Design review: a minibinder for a Cladophialophora ABM domain-containing protein

The starting design was an 83-residue minibinder that laid two helices against an ABM domain-containing protein from Cladophialophora. All structures and binding effects described here were computed, not measured.

Target sequence: MSKALQIPHEGITFHVTYKIDPSNVDKFIEALRPAWEATCNMPECIYFDVFHFSSEPGTFRITEVWNRDMEWIEENHVAKDHYQRYRNAIGSIVLKREFEILDRLQKWSIVKKGYLEGSVKTKDEL

Starting binder sequence: MTDEEKNAQNDAREAKAKEKQDLVQEQINVLRDIVIANGNSEELKEAFQKASQALDKIDTKLDRDIYYSYKRKKKIQREAEAQ

In silico complex, binder last:
């Protein structure tokens, strides 16, 4: 395997899972939107995705891959207004929060070229 | 202290932080229901928001403890694989 396929060791991958009462799903999404927009502008966040559990309505999982460690993320992202506003906005509706750090098995990863186009399309745009 | 002993200490710290998070989250969920039942008065909403901010600090502490536990385990794994 060539060195070009190796990913630097110092990044971090994690899940944050939120349980929200289904009646507050719209509030959660609208609170997340500005934090997501700010995160999109950070080149250090190299992957960000949001999942909803159809088997457990109101449960969301956010998966993030960063090319910086946790100390950097705390200082440059978590401590900043864009993230703190998000945390304040969802604090009233979160029933449970879990945080998990994961090791990527990098050789198993694949992302197809049109992936993000599907993730932002509305029904009218399909 | 050996890496194994440090790992055990980190695990205990993480478990204690998780127990605290669970306890405080349960009480905040009960408080939320009380605030809603009382018409979401501005005074009650402000008090609840402060409590939620305290939980956010507890969440942050747990994330840190999880991170340091992870780092210790990775160090042990790398050393085992390097031999």
């Amino acid at each position: 395997m060539s060195k070009a396929l190796q990913i630097p060791h110092e990044g971090i991958t994690f899940h944050v899972t939120y349980k929200i009462d289904p009646s507050n799903v719209d509030k959660f999404i609208e609170a997340l939107r500005p934090a997501w927009e700010a995160t999109c502008n950070m080149p250090e966040c190299i992957y960000f995705d949001v999942f909803h559990f159809s088997s457990e309505p109101g449960t969301f999982r956010i998966t993030e891959v960063w090319n910086r460690d946790m100390e950097w993320i705390e200082e440059n992202h978590v401590a900043k207004d864009h993230y703190q506003r998000y945390r304040n906005a969802i604090g009233s509706i979160v029933l449970k929060r879990e945080f998990e750090i994961l090791d990527r098995l990098q050789k198993w990863s694949i992302v197809k070229k049109g992936y993000l186009e599907g993730s932002v399309k509305t029904k009218d745009e399909l | 202290m050996t890496d194994e002993e440090k790992n055990a200490q980190n695990d205990a710290r993480e478990a204690k932080a998780k127990e605290k998070q669970d306890l405080v989250q349960e009480q905040i969920n009960v408080l939320r229901d009380i605030v809603i039942a009382n018409g979401n008065s501005e005074e009650l909403k402000e008090a609840f928001q402060k409590a939620s901010q305290a939980l956010d600090k507890i969440d942050t502490k747990l994330d840190r403890d999880i991170y340091y536990s992870y780092k210790r385990k990775k160090k042990i794994q790398r050393e085992a694989e390097a031999q």

On the binder's first helix, Gln21, Gln25, Asn29 and Arg32 hydrogen-bonded to the target backbone between Ser92 and Arg97. On the second, Asp56 and Asp59 formed salt bridges with target Arg87, and Asp63 with target Arg97. Farther along, binder Ile66, Tyr67 and Tyr70 covered a hydrophobic patch comprising target Ile12, Met70, Phe99 and Ile101. Each step below was compared with its parent, the best design up to that point.

Step 1. In predicted binding, serine in place of the binder's Asn29 was neither a gain nor a loss, and the parent stayed. The shorter side chain gave up the contact and backbone hydrogen bond with target Leu95. Binder Gln25 shifted toward target Arg97, which may have compensated.

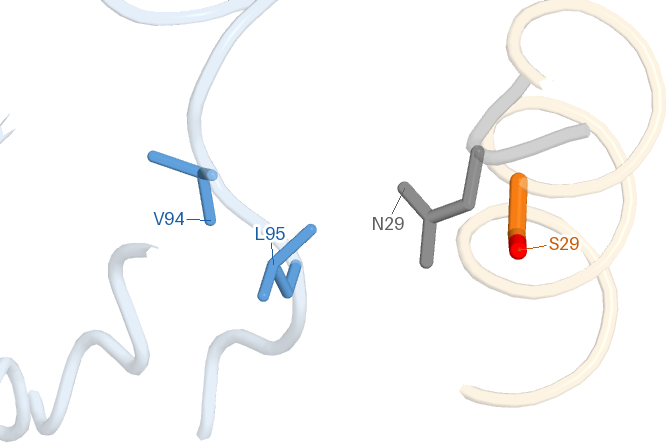
Serine in place of binder Asn29 near target Val94 and Leu95, with the old side chain gray, the new one orange and target residues blue. Dashes in these pictures mark polar contacts in a single prediction; the text goes by what most predictions agree on, which may be fewer bonds.

Step 2. Calculations indicated that methionine in place of the binder's Phe48 was neutral toward complex formation, so it was not kept. The ring had rested against target Ser92, whereas methionine found no lasting partner, suggesting that this contact contributed little.

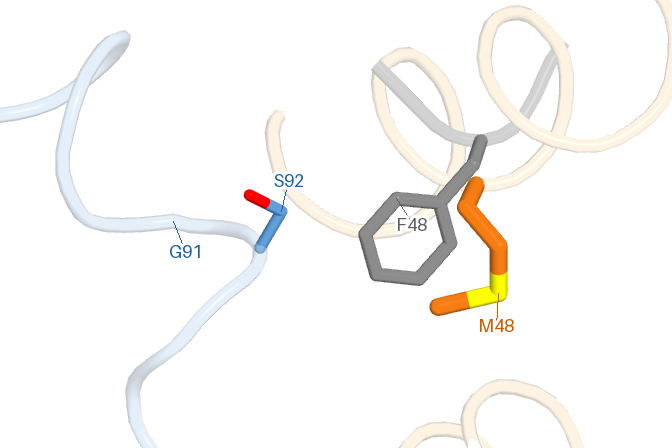
Methionine in place of binder Phe48, beside target Gly91 and Ser92.

Step 3. With isoleucine in place of the binder's Gln25 and phenylalanine in place of its Tyr67, predicted binding deteriorated, and both were dropped. Isoleucine still touched target Leu95 but could not hydrogen-bond to the Val94 backbone. Phenylalanine stayed on the hydrophobic patch but lacked the hydroxyl that had reached target Glu71. Either loss could have mattered.

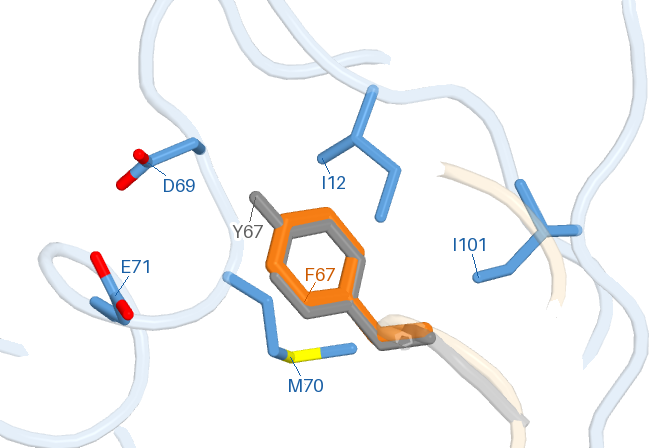
Phenylalanine in place of binder Tyr67, among target Ile12, Met70, Glu71 and Ile101.

Step 4. Per the model, alanine in place of the binder's Asn29 plus arginine in place of its Phe48 moved binding downward, and the parent stayed. The contacts with target Leu95 and Ser92 at these positions vanished, and the binder shifted, bringing its Arg32 near the like-charged target Arg87. Having tolerated each loss separately, the interface may not have withstood both, or arginine may have fitted poorly.

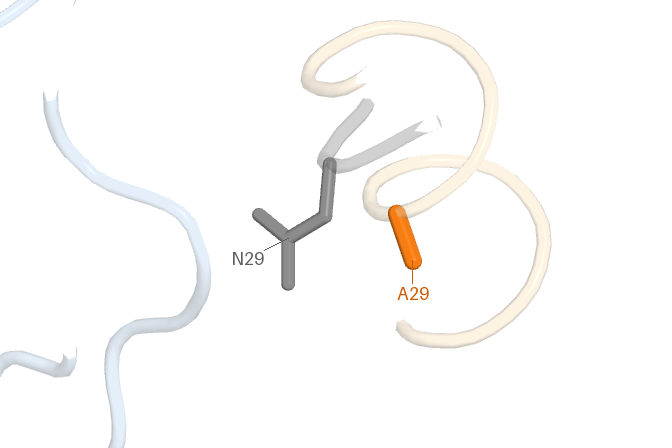
Alanine in place of binder Asn29, with the old binder laid onto the new pose and no target residue close enough to draw.

Step 5. In predicted binding, glutamine in place of the binder's Lys45 was an improvement, and this design became the parent. The swap removed a positive charge from the second helix, but neither residue held a contact with the target, so the contacts did not explain the gain.

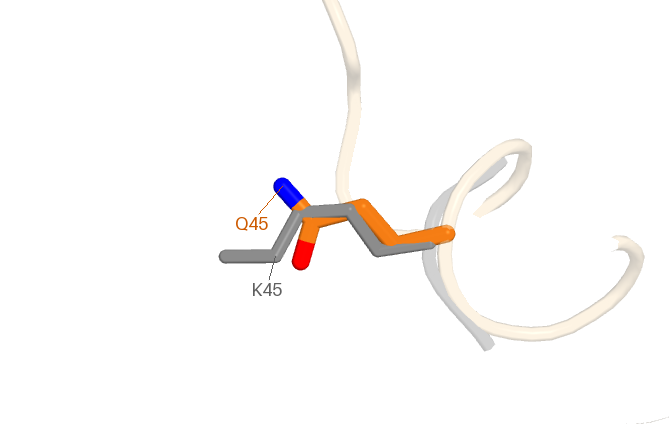
Glutamine in place of binder Lys45, with no target residue close enough to draw.

Step 6. Calculations indicated that glutamine in place of the binder's Asp22 left complex formation about the same, and it was not kept. Neither side chain engaged the target from this first-helix position, and the contacts gained and lost elsewhere apparently balanced.

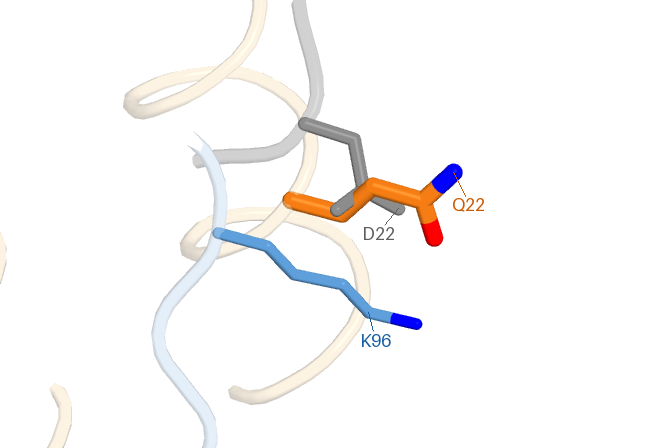
Glutamine in place of binder Asp22, near target Lys96.

Step 7. With arginine in place of the binder's Ile66 and asparagine in place of its Tyr67, predicted binding deteriorated, and both were dropped. The new residues hydrogen-bonded to the target's Phe99 backbone and to Glu71, respectively, but gave up nonpolar contact with Ile12, Phe99 and Ile101. Polar bonds were probably a poor trade for covering that patch.

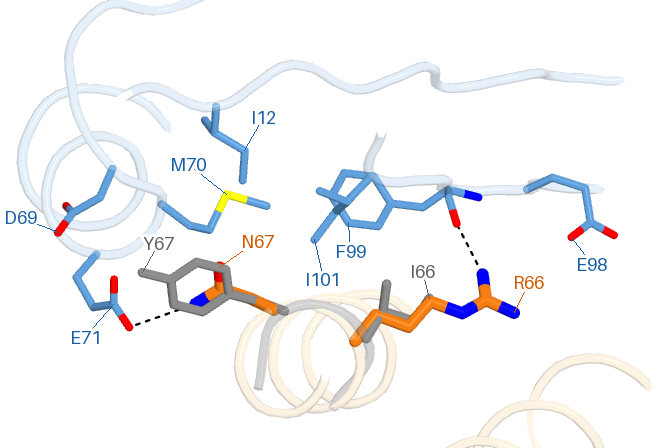
Arginine and asparagine in place of binder Ile66 and Tyr67, near target Ile12, Met70, Glu71, Phe99 and Ile101.

Step 8. Per the model, glutamate in place of the binder's Asp59 moved binding neither up nor down, and the parent stayed. The longer acid kept the salt bridge to target Arg87 and added one to Arg97. Extra charge pairing seemed to buy little here, perhaps because water competes for these groups.

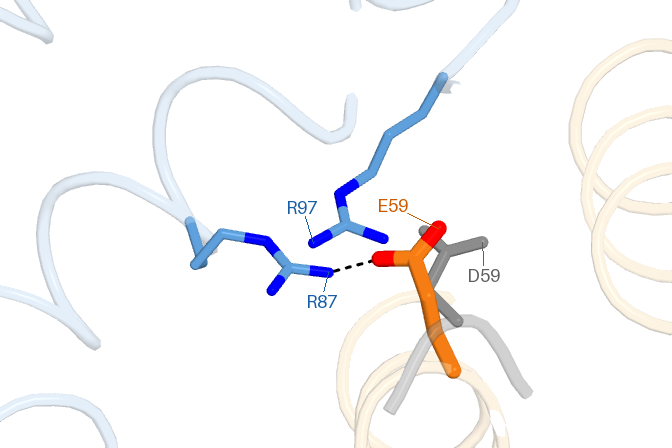
Glutamate in place of binder Asp59, with target Arg87 and Arg97.

Step 9. In predicted binding, tyrosine in place of the binder's Gln53 with leucine in place of its Tyr70 was a setback, and neither was kept. The new tyrosine gained contact with target Gln84 and Asn88. Leucine still met target Ile101 but lost the contact and hydrogen bond with Asp103, a plausible cost that the paired swap could not isolate.

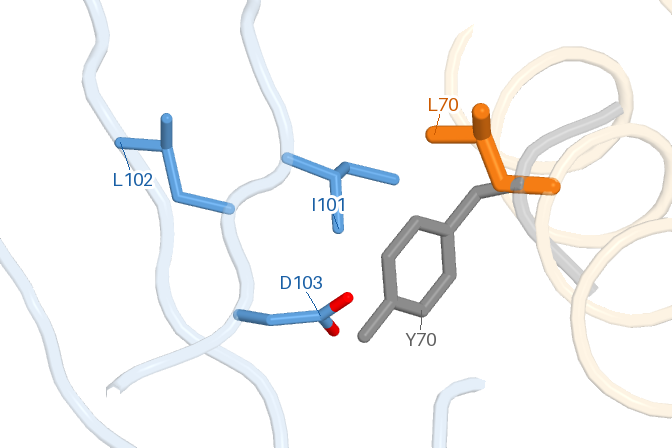
Leucine in place of binder Tyr70, beside target Ile101, Leu102 and Asp103.

Step 10. Calculations indicated that tryptophans in place of the binder's Gln21 and Asp63 strongly disfavored complex formation, so both were dropped. Trp21 kept the backbone bond to target Arg97 and lay against Arg97 and Phe99. Trp63 abandoned the Arg97 salt bridge and the Phe99 contact for target Met70, while binder Ile66 lost target Ile101. The missing charge pair and the added bulk were both possible causes.

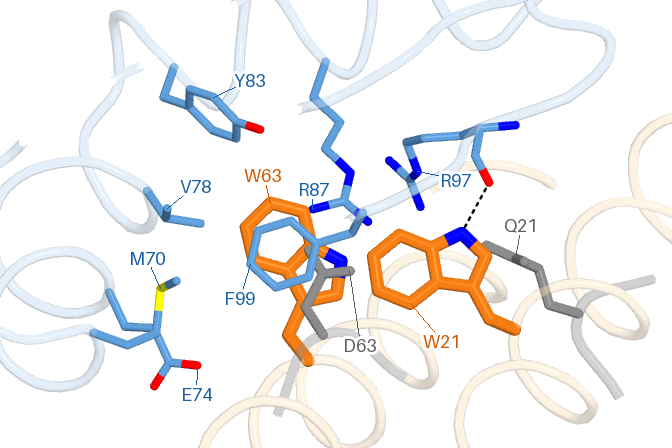
Tryptophans in place of binder Gln21 and Asp63, near target Met70, Arg87, Arg97 and Phe99.

Step 11. With lysine in place of the binder's Gln53 and methionine in place of its Asp59, predicted binding improved, and both were carried forward. Lysine settled against target Asn88, which glutamine had only grazed. Methionine gave up the salt bridge to target Arg87 but stayed against Arg97, whose long aliphatic stem can suit a nonpolar neighbor. Neither swap could be credited alone.

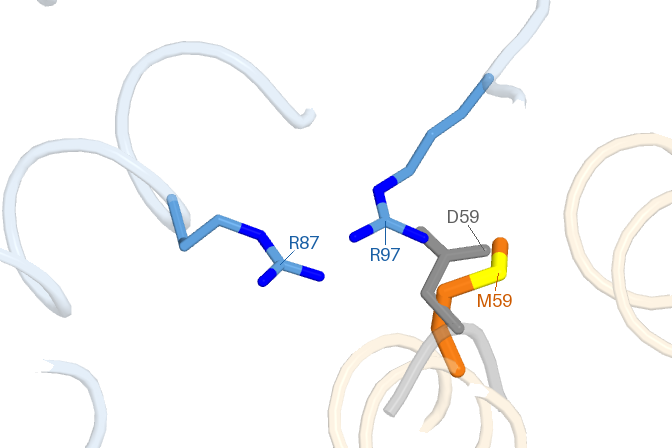
Methionine in place of binder Asp59, with target Arg87 and Arg97.

Step 12. Per the model, leucine in place of the binder's Gln21 moved binding downward, and the parent stayed. In this parent, glutamine only brushed target Arg97 and Phe99, and leucine only brushed Arg97. So small a difference in contacts did not account for the decline.

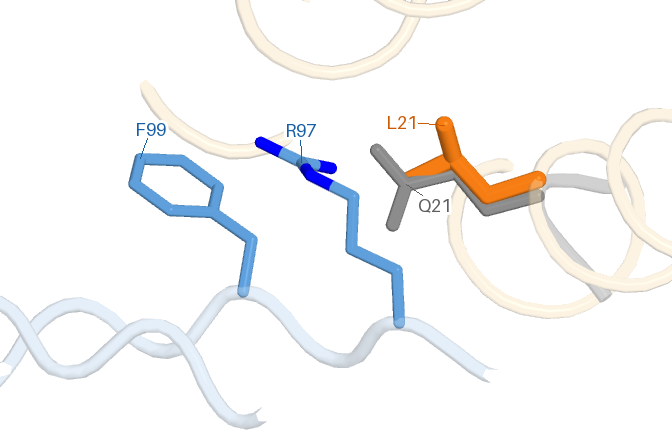
Leucine in place of binder Gln21, near target Arg97 and Phe99.

Step 13. In predicted binding, histidine in place of the binder's Arg32 with methionine in place of its Tyr67 was a loss, and both were dropped. Histidine still touched target Ser92 but lost arginine's hydrogen bonds to the backbone of Gly91, Ser92 and Val94. Methionine remained on the hydrophobic patch, exchanging target Ile12 for Phe14 and Phe99. The lost bonds looked the likelier cause, though this was not tested separately.

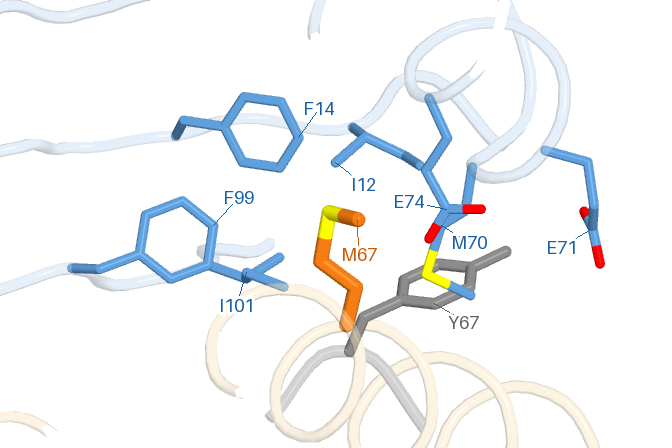
Methionine in place of binder Tyr67, among target Ile12, Phe14, Met70, Phe99 and Ile101.

Step 14. Calculations indicated that tyrosine in place of the binder's Ser52 favored complex formation, and this design became the parent. Serine had hardly reached target Gly91, whereas tyrosine lay across Arg87, Asn88 and Gly91 and hydrogen-bonded to the Arg87 backbone. Binder Gln49 also gained a bond to the target's Asn88 backbone. The ring probably filled space left open by glycine's lack of a side chain.

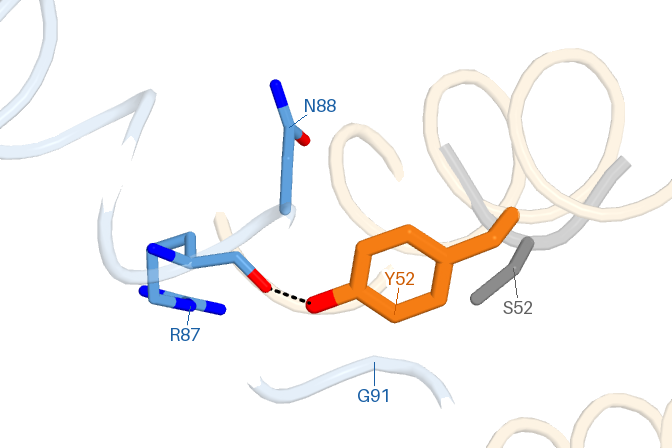
Tyrosine in place of binder Ser52, with target Arg87, Asn88 and Gly91.

Step 15. With methionine in place of the binder's Gln49, predicted binding persisted essentially unchanged, and the parent stayed. A nonpolar contact with target Asn88 replaced the hydrogen bond to its backbone, apparently an even exchange.

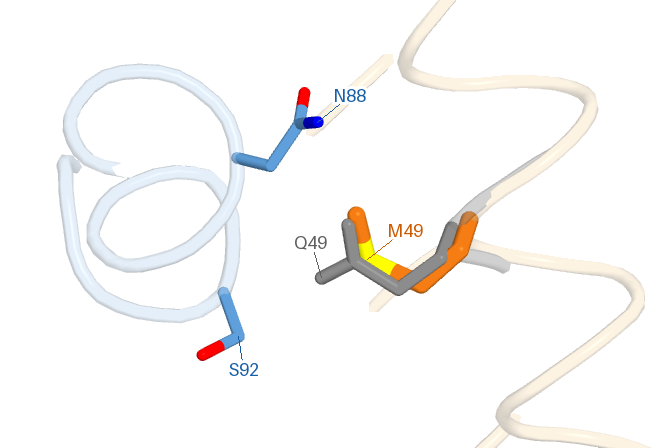
Methionine in place of binder Gln49, near target Asn88 and Ser92.

Step 16. Per the model, tyrosine in place of the binder's Asn29 moved binding downward, and it was not kept. The ring touched target Leu95 without the backbone bond, and binder Arg32 lost its bonds to target Gly91 and Val94. Since serine had forfeited the Leu95 bond without penalty, disturbance of Arg32 by the bulky ring seemed the better explanation.

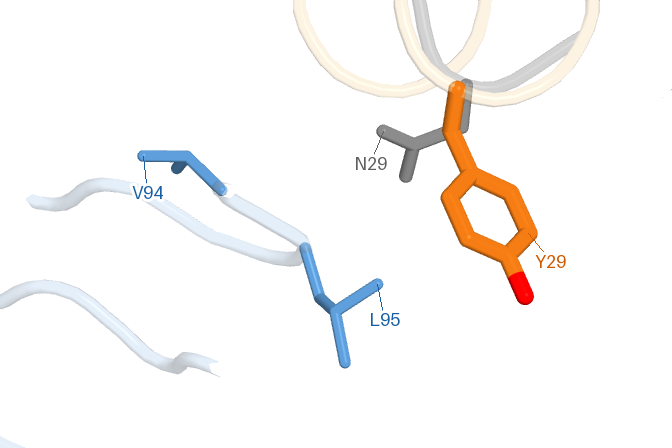
Tyrosine in place of binder Asn29, beside target Val94 and Leu95.

Step 17. In predicted binding, leucine in place of the binder's Gln21 with glutamate in place of its Arg32 was a large setback, and both were dropped. Leucine again only skimmed target Arg97. Glutamate touched target Ser92 but, unable to donate hydrogen bonds to backbone carbonyls, lost those to Gly91, Ser92 and Val94. Binder Gln49, Tyr68 and Lys74 also lost contacts. Leucine alone had cost less in an earlier parent, suggesting that glutamate added to the damage.

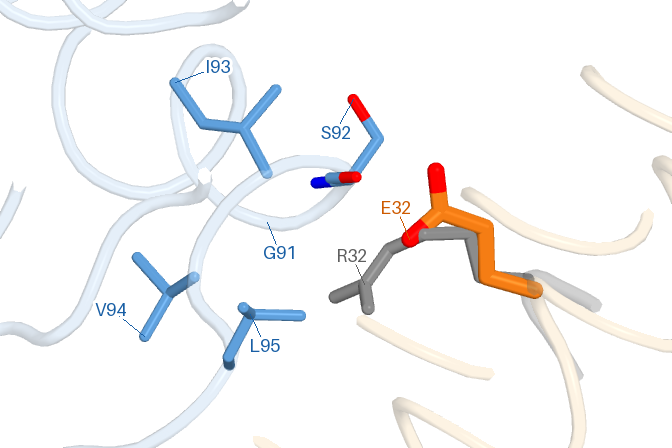
Glutamate in place of binder Arg32, facing the target from Gly91 to Leu95.

The best design overall came from step 14, carrying Gln45, Tyr52, Lys53 and Met59. It was predicted to bind far better than the starting design, with a confidently modelled interface.

Final binder sequence: MTDEEKNAQNDAREAKAKEKQDLVQEQINVLRDIVIANGNSEELQEAFQKAYKALDKIMTKLDRDIYYSYKRKKKIQREAEAQ

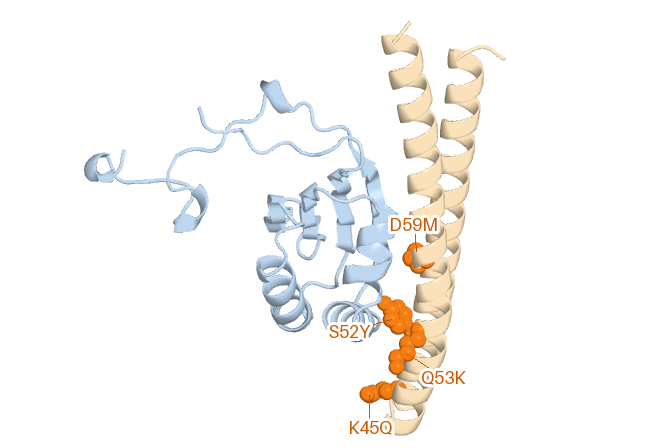
The whole final complex, with the target pale blue, the binder pale orange and side chains that differ from the start as orange spheres.

For this target, the predictions favored hydrogen-bond donors facing the backbone from Gly91 to Leu95, notably binder Arg32, supported by Gln25 and a compact residue at 29. They favored tyrosine at binder position 52 over target Arg87, Asn88 and Gly91, and binder Lys53 and Met59 as a pair. The best design also kept binder Ile66, Tyr67 and Tyr70 on the hydrophobic patch, flanked by salt bridges from binder Asp63, Arg64 and Lys74 to target Arg97, Glu74 and Asp103, respectively. Glutamine was preferred at binder positions 21 and 45 for unclear reasons, while 22, 48 and 49 each tolerated a swap.

The predictions argued against a bulky ring at binder position 29 and leucine at 21. With less certainty, because these swaps came in pairs, they also disfavored replacing binder Arg32, putting tryptophans at 21 and 63, or turning the residues over the hydrophobic patch polar.